The target was a PDZ domain-containing protein from Nephilidae.

Target sequence: MSAKCIWVQLNGPPWGFRMKEEIKGDGASLVVSRVNSKGREQGLKEGDRVLSVNGQPTAEMTHADAQRVIRESSSGIELQIERYSI

Starting antibody Fv, numbered sequentially along each chain: VH: QVQLVQSGAEVKETGESLNISCKVSGNSSTYYTVSWVRQMPGNGLEWMGRIFVADSDTNYRPSFQGHVTISADKSTSTAYLQWRSLKASDTAMYYCARPVVVRIPGTGSSHLTFIWGQGTMVTVSS VL: EIVMTQSPLTLPVTPGAPASISCRSSQSLLDYDGYNYLDWYLQKPGQSPQLLIYLVSNRASGVPDRFSGSGSGTDFTLKISRVEAEDVGVYYCMQSLFDYDFGQGTRLEIK

This is the structural model for those sequences.
């Protein structure tokens, strides 16, 4: 199992995805739970772990704050995500 | 302005291989997808799959998985649709299509819609 | 995969008369963001498809206002208030929520 860190550019609302908090043995993370075609066309996949929003690490914010930053953006956003493959 | 230019028409026989291309020009980055759409003679449009050009990640409609290969060369901004062994039922017009941003009037929101290549007619005789 | 069903499949229209094309999806196209992901494309004879209407009711650039779209959920309609000769072609609805599925197409003809 390998992990990659990938940058994803999203061009404006609606962002084409939903996130949920996922709790594992090492704590909670913000995970992409659903992606529509707009989200997929921009490179996002279900299961992606969101590491940062516009350069701000999600570890430095609550998940509600991360969702608020995305929701309140009126132009493109940049996500850093971690993706696992087998 | 983004433009898609496809390779020319093909006349082939069953069992032959084929690779058709779609050159994308006018892009500002490699962060885009190219989709392939089939139109069989006298029939409608059928989405086959797409490739994300930056990392070659591909997604297929299940009915096409294993029957065609979608690939891309990001250095030339070219996507490909490939068959290892053509069947007569592969006779069709093939379009490449690429999402572009359109604004939703009166909002700050956007949608992705297709712009299309000119099509490549593939004729496979038995 | 979402089955998209158009009716009628062939639509002969007298010039200047109105036209209406129905599109029904096997699942709701309404997403959690409040948008219905239904687009309309026109393929004129010998041409590639071109965008006509997006997200149910938004006309693409250069599309005359005699074209309008409506609907929600699973039922959508494209209307042409006064058909012109240049409107001849095949009209496709397409869902853009879960990848892409097209309707069978409606061939508009002048009679």
């Amino acid at each position: 199992m390998s992990a990659k860190c990938i940058w994803v550019q999203l061009n404006g609302p609606p962002w084409g995805f939903r996130m949920k908090e996922e709790i594992k043995g090492d704590g909670a993370s913000l995970v992409v739970s659903r992606v529509n075609s707009k989200g997929r066309e921009q490179g996002l996949k279900e299961g992606d772990r969101v590491l940062s929003v516009n350069g701000q690490p999600t570890a430095e914010m609550t998940h509600a704050d991360a969702q608020r930053v995305i929701r309140e953006s009126s132009s493109g956003i940049e996500l850093q995500i971690e993706r696992y493959s087998i | 302005q983004v433009q898609l230019v496809q390779s020319g028409a093909e006349v082939k026989e069953t069992g032959e291989s084929l690779n058709i291309s779609c050159k994308v020009s006018g892009n500002s980055s490699t962060y885009y997808t190219v989709s392939w759409v089939r139109q069989m003679p006298g029939n409608g449009l059928e989405w086959m799959g797409r490739i994300f050009v930056a990392d070659s990640d591909t997604n297929y409609r299940p009915s096409f998985q294993g029957h065609v290969t979608i690939s891309a060369d990001k250095s030339t901004s070219t996507a490909y649709l490939q068959w290892r062994s053509l069947k007569a039922s592969d006779t069709a017009m093939y379009y490449c299509a690429r999402p572009v941003v359109v604004r939703i009037p009166g909002t700050g929101s956007s949608h992705l819609t297709f712009i299309w290549g000119q099509g490549t007619m593939v004729t496979v005789s038995s | 995969e979402i089955v998209m069903t158009q009716s009628p499949l062939t639509l002969p229209v007298t010039p200047g008369a109105p036209a209406s094309i129905s599109c029904r999806s096997s699942q709701s196209l309404l997403d959690y963001d409040g948008y219905n992901y239904l687009d309309w494309y026109l393929q004129k004879p010998g041409q590639s498809p071109q965008l006509l209407i997006y997200l149910v009711s938004n006309r693409a650039s250069g599309v005359p206002d005699r074209f309008s779209g409506s609907g929600s959920g699973t039922d959508f309609t494209l209307k042409i208030s006064r058909v012109e000769a240049e409107d001849v072609g095949v009209y496709y609805c397409m869902q853009s929520l879960f990848d892409y599925d097209f309707g069978q197409g409606t061939r508009l003809e002048i009679k």

All structures and binding effects described here were computed, and they would need to be confirmed by experiment.

The first variant combined heavy Ser110 to Gln in CDR-H3 with light Asp99 to Leu in CDR-L3. Ser110 had hydrogen bonded to target Lys38 and the Pro13 backbone, while Asp99 had formed a salt bridge with target Arg40 and a backbone hydrogen bond to Ser37. When binding was assessed, the variant was predicted to bind less strongly than its parent, the starting design. Gln110 lay against target Asn11 and Gly12 and kept the backbone bonds, but the side-chain bond to Lys38 was gone. Leu99 could not pair with Arg40. Either polar loss may have mattered, and neither mutation was kept.

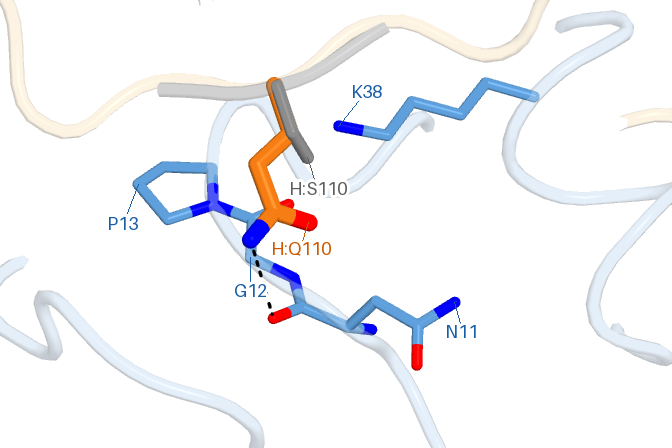
Heavy Ser110 to Gln beside target Asn11, Gly12, Pro13 and Lys38, with the old side chain in gray, the new one in orange and target residues in blue. These views use one predicted model apiece and draw its polar contacts as dashes; some don't hold up in repeat predictions, and the text doesn't count them.

Heavy His111 to Trp changed a CDR-H3 residue that had made no steady contact with the target. The mutation was evaluated for its effect on binding, and the prediction was favorable. Trp111 rested against target Pro14 and Lys38, heavy Ser110 gained a hydrogen bond to the target Asn11 backbone, and light Tyr37 reached Pro14. The broad indole probably helped by covering the proline ring and the aliphatic part of the lysine. The gain came despite loss of the salt bridge between light Asp99 and target Arg40, suggesting that this pair was dispensable. This variant became the parent.

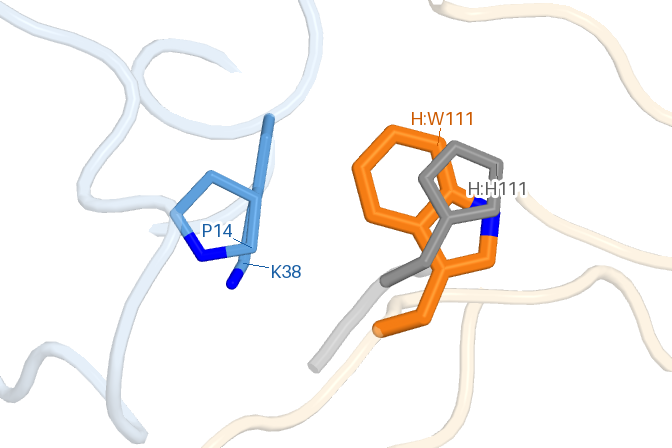
Heavy His111 to Trp, with target Pro14 and Lys38.

Heavy Ser109 to Asn was paired with light Asp33 to Thr in CDR-L1. Ser109 had lain against target Pro13 and hydrogen bonded to its backbone, whereas Asp33 had only grazed target Pro14 and Asn36. Weaker binding was computed for the pair. Asn109 touched both prolines without making the hydrogen bond, and Thr33 settled against Pro14, but heavy Trp111 and light Tyr37 lost their contact with Pro14. The new side chains may have displaced better aromatic packing. The parent was retained.

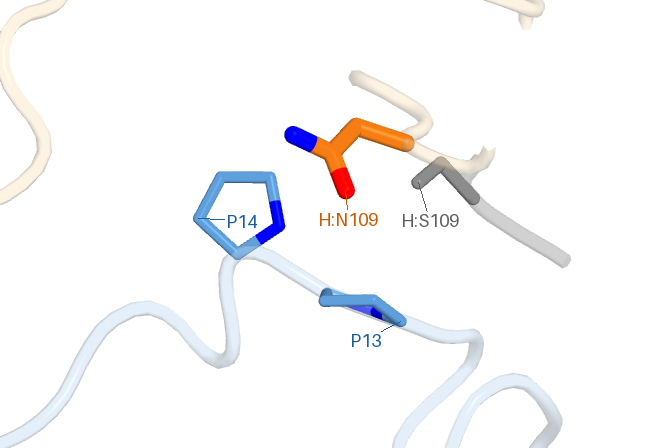
Heavy Ser109 to Asn, with target Pro13 and Pro14.

The next variant carried light Tyr35 to Val in CDR-L1 and light Ser96 to Thr in CDR-L3. Tyr35 had packed against target Pro14, and the Ser96 backbone had hydrogen bonded to target Ser37. This variant was predicted to bind less strongly than the parent and was set aside. Both interactions persisted with the new residues, so the contacts did not explain the decline. Valine may have covered less of the proline, or the branched threonine may have fitted its loop poorly.

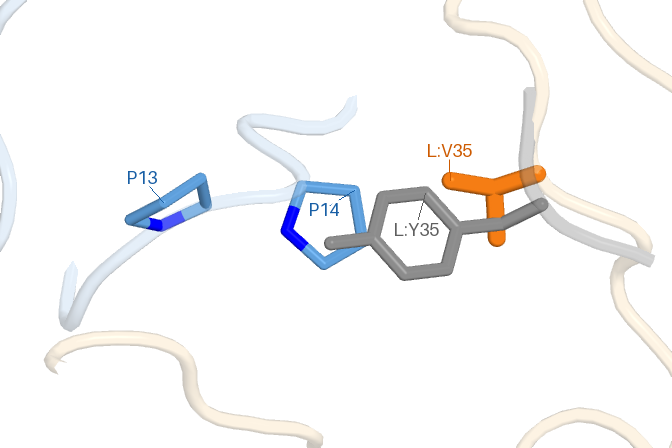
Light Tyr35 to Val, with target Pro13 and Pro14.

Heavy Pro99 to His and heavy Leu112 to Lys were introduced together in CDR-H3. Pro99 had contacted target Glu41, and Leu112 had lain against Lys38, Glu41 and Gln42 of the same target helix. The predicted effect on binding was strongly unfavorable. The complex could not be modelled with confidence, so no new contacts could be assigned. Plausibly, lysine placed a positive charge too near target Lys38, or histidine disturbed a loop base that proline had held in shape. Both mutations were discarded.

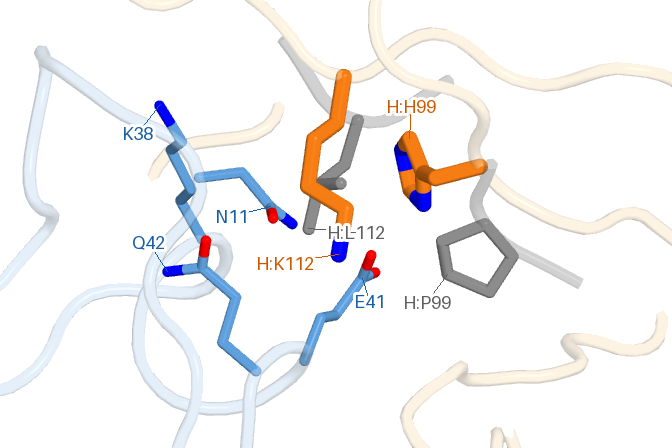
Heavy Leu112 to Lys and heavy Pro99 to His, with target Asn11, Lys38, Glu41 and Gln42.

Heavy Ser109 to Asn was then combined with light Leu97 to Phe in CDR-L3. Ser109 had bonded to the target Pro13 backbone, while Leu97 had packed against target Asn36 and used its own backbone to hydrogen bond with Ser37. The calculation gave weaker binding than for the parent. Asn109 again touched target Pro13 and Pro14 without the hydrogen bond. Phe97 lay against target Arg34 and gave up the Asn36 and Ser37 interactions, which suggested that the larger ring had shifted the loop. Heavy Ser110 also lost its bond to the target Asn11 backbone. The shares of the two mutations could not be separated, and neither was carried forward.

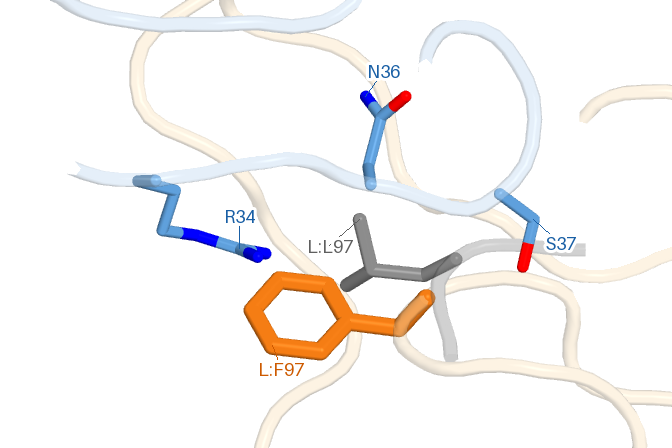
Light Leu97 to Phe, with target Arg34, Asn36 and Ser37.

Light Tyr35 to Leu and light Tyr37 to Asp replaced two CDR-L1 aromatics. Both had packed against target Pro14, and Tyr37 had also contacted and hydrogen bonded to target Asn36. On assessment, the variant was predicted to bind far less strongly than the parent. Leu35 still met Pro14, but Asp37 scarcely reached Asn36, and heavy Ser110 lost its bond to the target Asn11 backbone. Aspartate was probably too short to replace the tyrosine hydroxyl and lacked a ring to cover the proline, although Leu35 may also have contributed. The parent was unchanged.

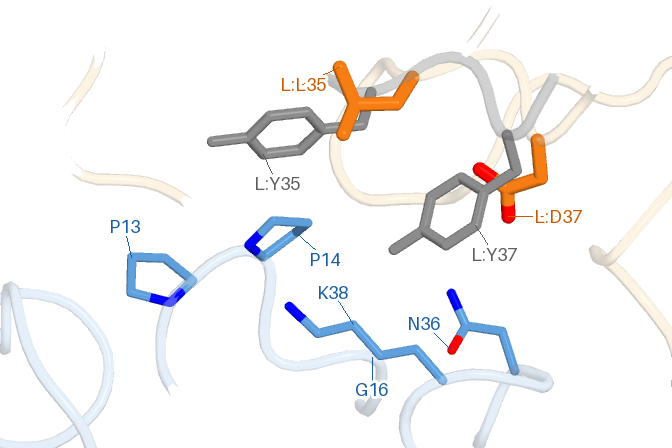
Light Tyr37 to Asp and light Tyr35 to Leu, with target Pro13, Pro14, Asn36 and Lys38.

Heavy Ser109 to Gly was tested with heavy Ser110 to Gln. Ser109 had bonded to the target Pro13 backbone, and in this parent Ser110 had bonded to Lys38 and the backbones of Asn11 and Pro13. The pair was evaluated, and its computed effect on binding was unfavorable. Gly109 made only marginal contact with Pro13. Gln110 kept its backbone bonds to Pro13 and Lys38 but lost the bond to Asn11. Glutamine may have been too long to place its polar group where the serine hydroxyl sat, and glycine may have loosened the loop. The variant was dropped.

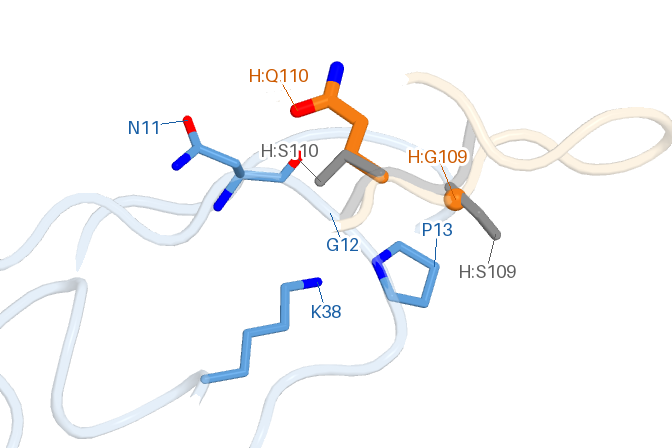
Heavy Ser110 to Gln and heavy Ser109 to Gly, with target Asn11, Gly12, Pro13 and Lys38.

Heavy Leu112 to Phe was combined with light Tyr37 to Leu. Leu112 had rested on target Lys38, Glu41 and Gln42, while Tyr37 had touched target Pro14 and hydrogen bonded to Asn36. Computed binding was weaker, and the parent was kept. Phe112 preserved the helix contacts and added target Asn11. Leu37 still touched Asn36 but lost the hydrogen bond and Pro14, and light Leu97 lost its bond to the target Ser37 backbone. As with aspartate, removal of the tyrosine was a likely cost, though crowding by Phe112 could not be excluded.

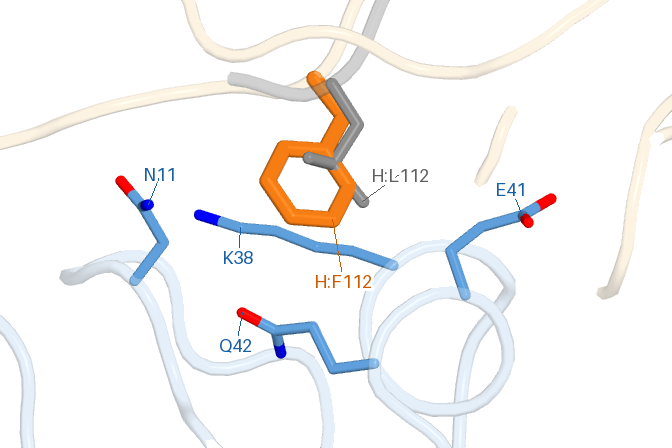
Heavy Leu112 to Phe, with target Asn11, Lys38, Glu41 and Gln42.

Heavy Thr113 to Pro in CDR-H3 and light Leu55 to Asn in CDR-L2 altered residues that had no stable contact with the target. The resulting variant was predicted to bind more strongly than the parent. Neither new residue engaged the target, and packing was lost between heavy Trp111 and target Lys38, heavy Leu112 and target Glu41, and light Tyr37 and target Pro14. The contacts therefore did not account for the gain. Proline may have stiffened CDR-H3 in a useful shape, but neither mutation was tested alone. Both were carried into the new parent.

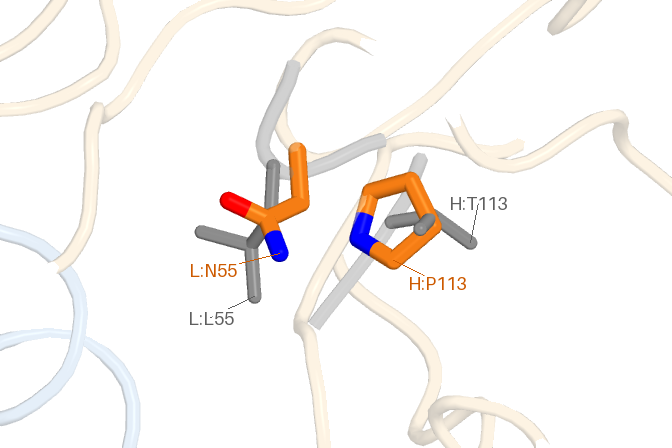
Heavy Thr113 to Pro and light Leu55 to Asn, with no target residue close enough to be drawn.

Light Tyr35 to Ile was paired with light Phe98 to Leu in CDR-L3. Tyr35 had packed against target Pro14, whereas Phe98 had only brushed target Arg34 and Ser37. The predicted effect on binding was about neutral, and the parent was retained. Ile35 maintained the Pro14 contact and Leu98 stayed peripheral, near target Ser37 and Arg40, while light Leu97 no longer packed against target Asn36. An aromatic ring thus seemed unnecessary at light position 35 in this background, so the earlier declines with valine and leucine may have reflected their shapes or their partner mutations.

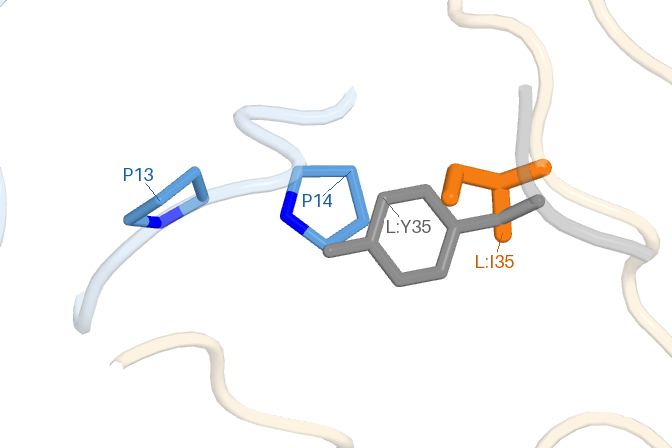
Light Tyr35 to Ile, with target Pro13 and Pro14.

Light Tyr32 to Ser changed a CDR-L1 residue that had lain against the target strand residues Arg18 and Arg34. Computed binding was essentially unaltered. Ser32 hardly reached either arginine. Although aromatic rings often stack well with arginine, this contact apparently contributed little, perhaps because it was exposed to solvent. The mutation was not adopted.

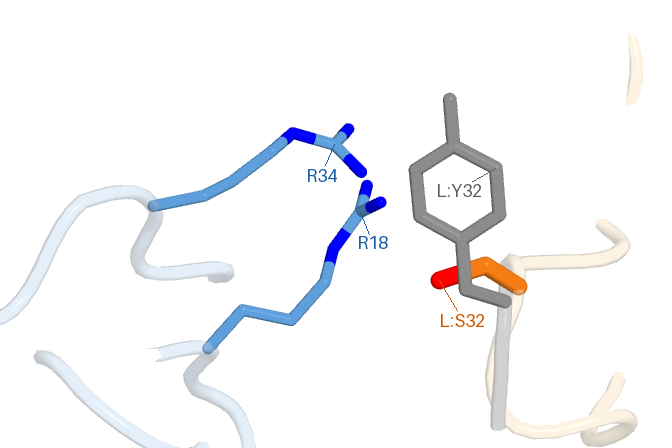
Light Tyr32 to Ser, with target Arg18 and Arg34.

Heavy Ser109 to Pro replaced the serine that had contacted target Pro13 and hydrogen bonded to its backbone. The variant was predicted to bind about as strongly as the parent, which was kept. Pro109 preserved the packing without the hydrogen bond. That bond was therefore probably not essential, or proline compensated through a rigidity that asparagine and glycine had not offered.

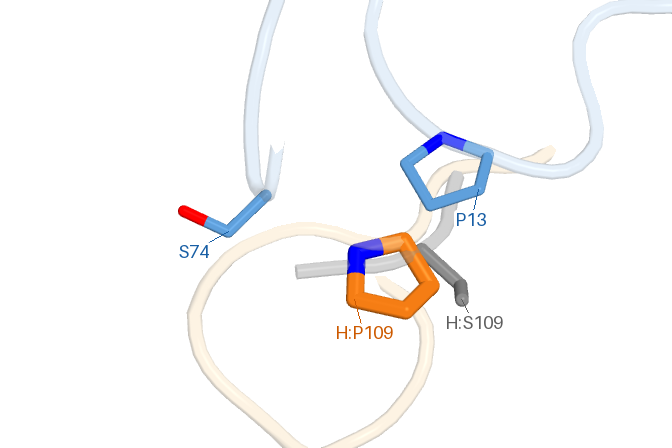
Heavy Ser109 to Pro, with target Pro13 and Ser74.

Heavy Thr33 to Ser in CDR-H1 was combined with heavy Ala54 to Gly in CDR-H2. Thr33 had packed against and hydrogen bonded to target Glu41, while Ala54 had made no lasting target contact. Evaluation of the pair gave a favorable prediction for binding. Ser33 kept the hydrogen bond, and Gly54 remained out of contact. Heavy Tyr31 gained a hydrogen bond to target Arg40 and contact with Gly43, heavy Phe52 shifted from Gly43 onto Arg40, and heavy Arg50 was no longer close to the like charge of Arg40. Trimming the two side chains may have let these loops settle better around the target helix, though neither mutation could be credited alone. This variant became the parent.

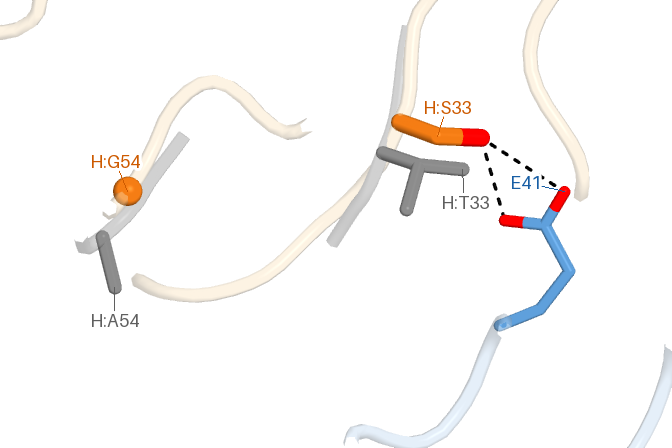
Heavy Thr33 to Ser and heavy Ala54 to Gly, with target Glu41.

Heavy Ser110 to Gly was tested with light Asp33 to Asn. Ser110 had hydrogen bonded to target Lys38 and the Asn11 and Pro13 backbones, and Asp33 had packed against target Pro14. Weaker binding was computed. Gly110 made backbone bonds to Asn11 and Lys38 but lost the Pro13 bond and all side-chain interactions. Asn33 only skimmed target Pro14, Trp15 and Gly16, and heavy Arg103 lost its packing against target Asn11. Together with the glutamine variants, this suggested that a small hydroxyl side chain suited heavy position 110, although it was never mutated alone. Neither mutation was kept.

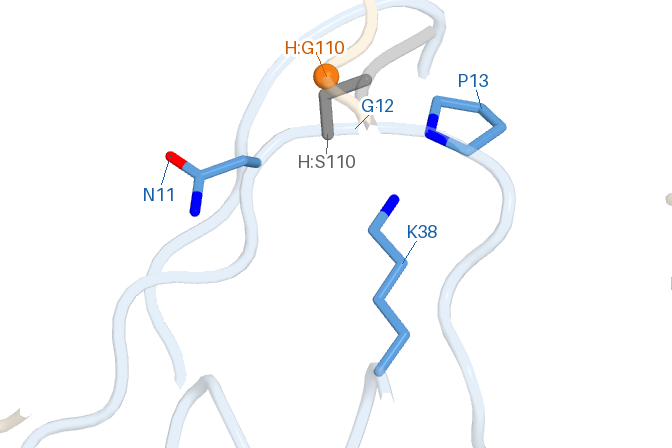
Heavy Ser110 to Gly, with target Asn11, Gly12, Pro13 and Lys38.

The best design overall carried heavy Thr33 to Ser, Ala54 to Gly, His111 to Trp and Thr113 to Pro, together with light Leu55 to Asn. It was predicted to bind far better than the starting design, with a confidently modelled interface.

Final sequence: VH: QVQLVQSGAEVKETGESLNISCKVSGNSSTYYSVSWVRQMPGNGLEWMGRIFVGDSDTNYRPSFQGHVTISADKSTSTAYLQWRSLKASDTAMYYCARPVVVRIPGTGSSWLPFIWGQGTMVTVSS VL: EIVMTQSPLTLPVTPGAPASISCRSSQSLLDYDGYNYLDWYLQKPGQSPQLLIYNVSNRASGVPDRFSGSGSGTDFTLKISRVEAEDVGVYYCMQSLFDYDFGQGTRLEIK

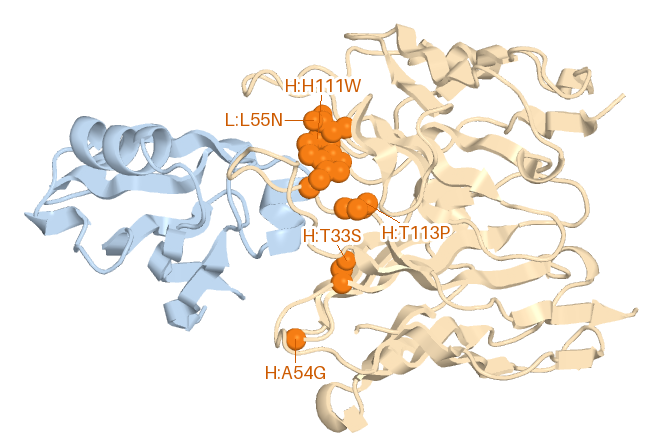
The final complex, with the target in pale blue, the antibody in pale orange and side chains that differ from the start as orange spheres.

Overall, the predictions favored a binder that gripped both the target loop from Asn11 to Pro14 and the stretch from Asn36 to Gln42. At the loop, they favored a large aromatic at heavy 111 against target Pro14, the only gain traced to a single mutation, and a serine at heavy 110 bridging the loop backbone and target Lys38. On the light chain, they favored Tyr37 bonding to target Asn36 and Leu97 with its backbone paired to target Ser37. Target Glu41 was held by a small hydroxyl at heavy 33, a salt bridge from heavy Arg50 and a hydrogen bond from light Tyr100, with nonpolar heavy Pro99 and Leu112 alongside. Target Arg40 was met by heavy Tyr31, Phe52 and Asp57, the last also pairing with target Lys45. Away from direct contact, heavy Gly54, heavy Pro113 and light Asn55 accompanied predicted gains.

The predictions tolerated serine at light 32, proline at heavy 109, and isoleucine at light 35 together with leucine at light 98. With the caveat that these changes were made in pairs, they disfavored replacing heavy Ser110 or light Tyr37, placing asparagine or glycine at heavy 109, and enlarging light Leu97. The changes most to be avoided were histidine at heavy 99 with lysine at heavy 112, and aspartate at light 37 with leucine at light 35.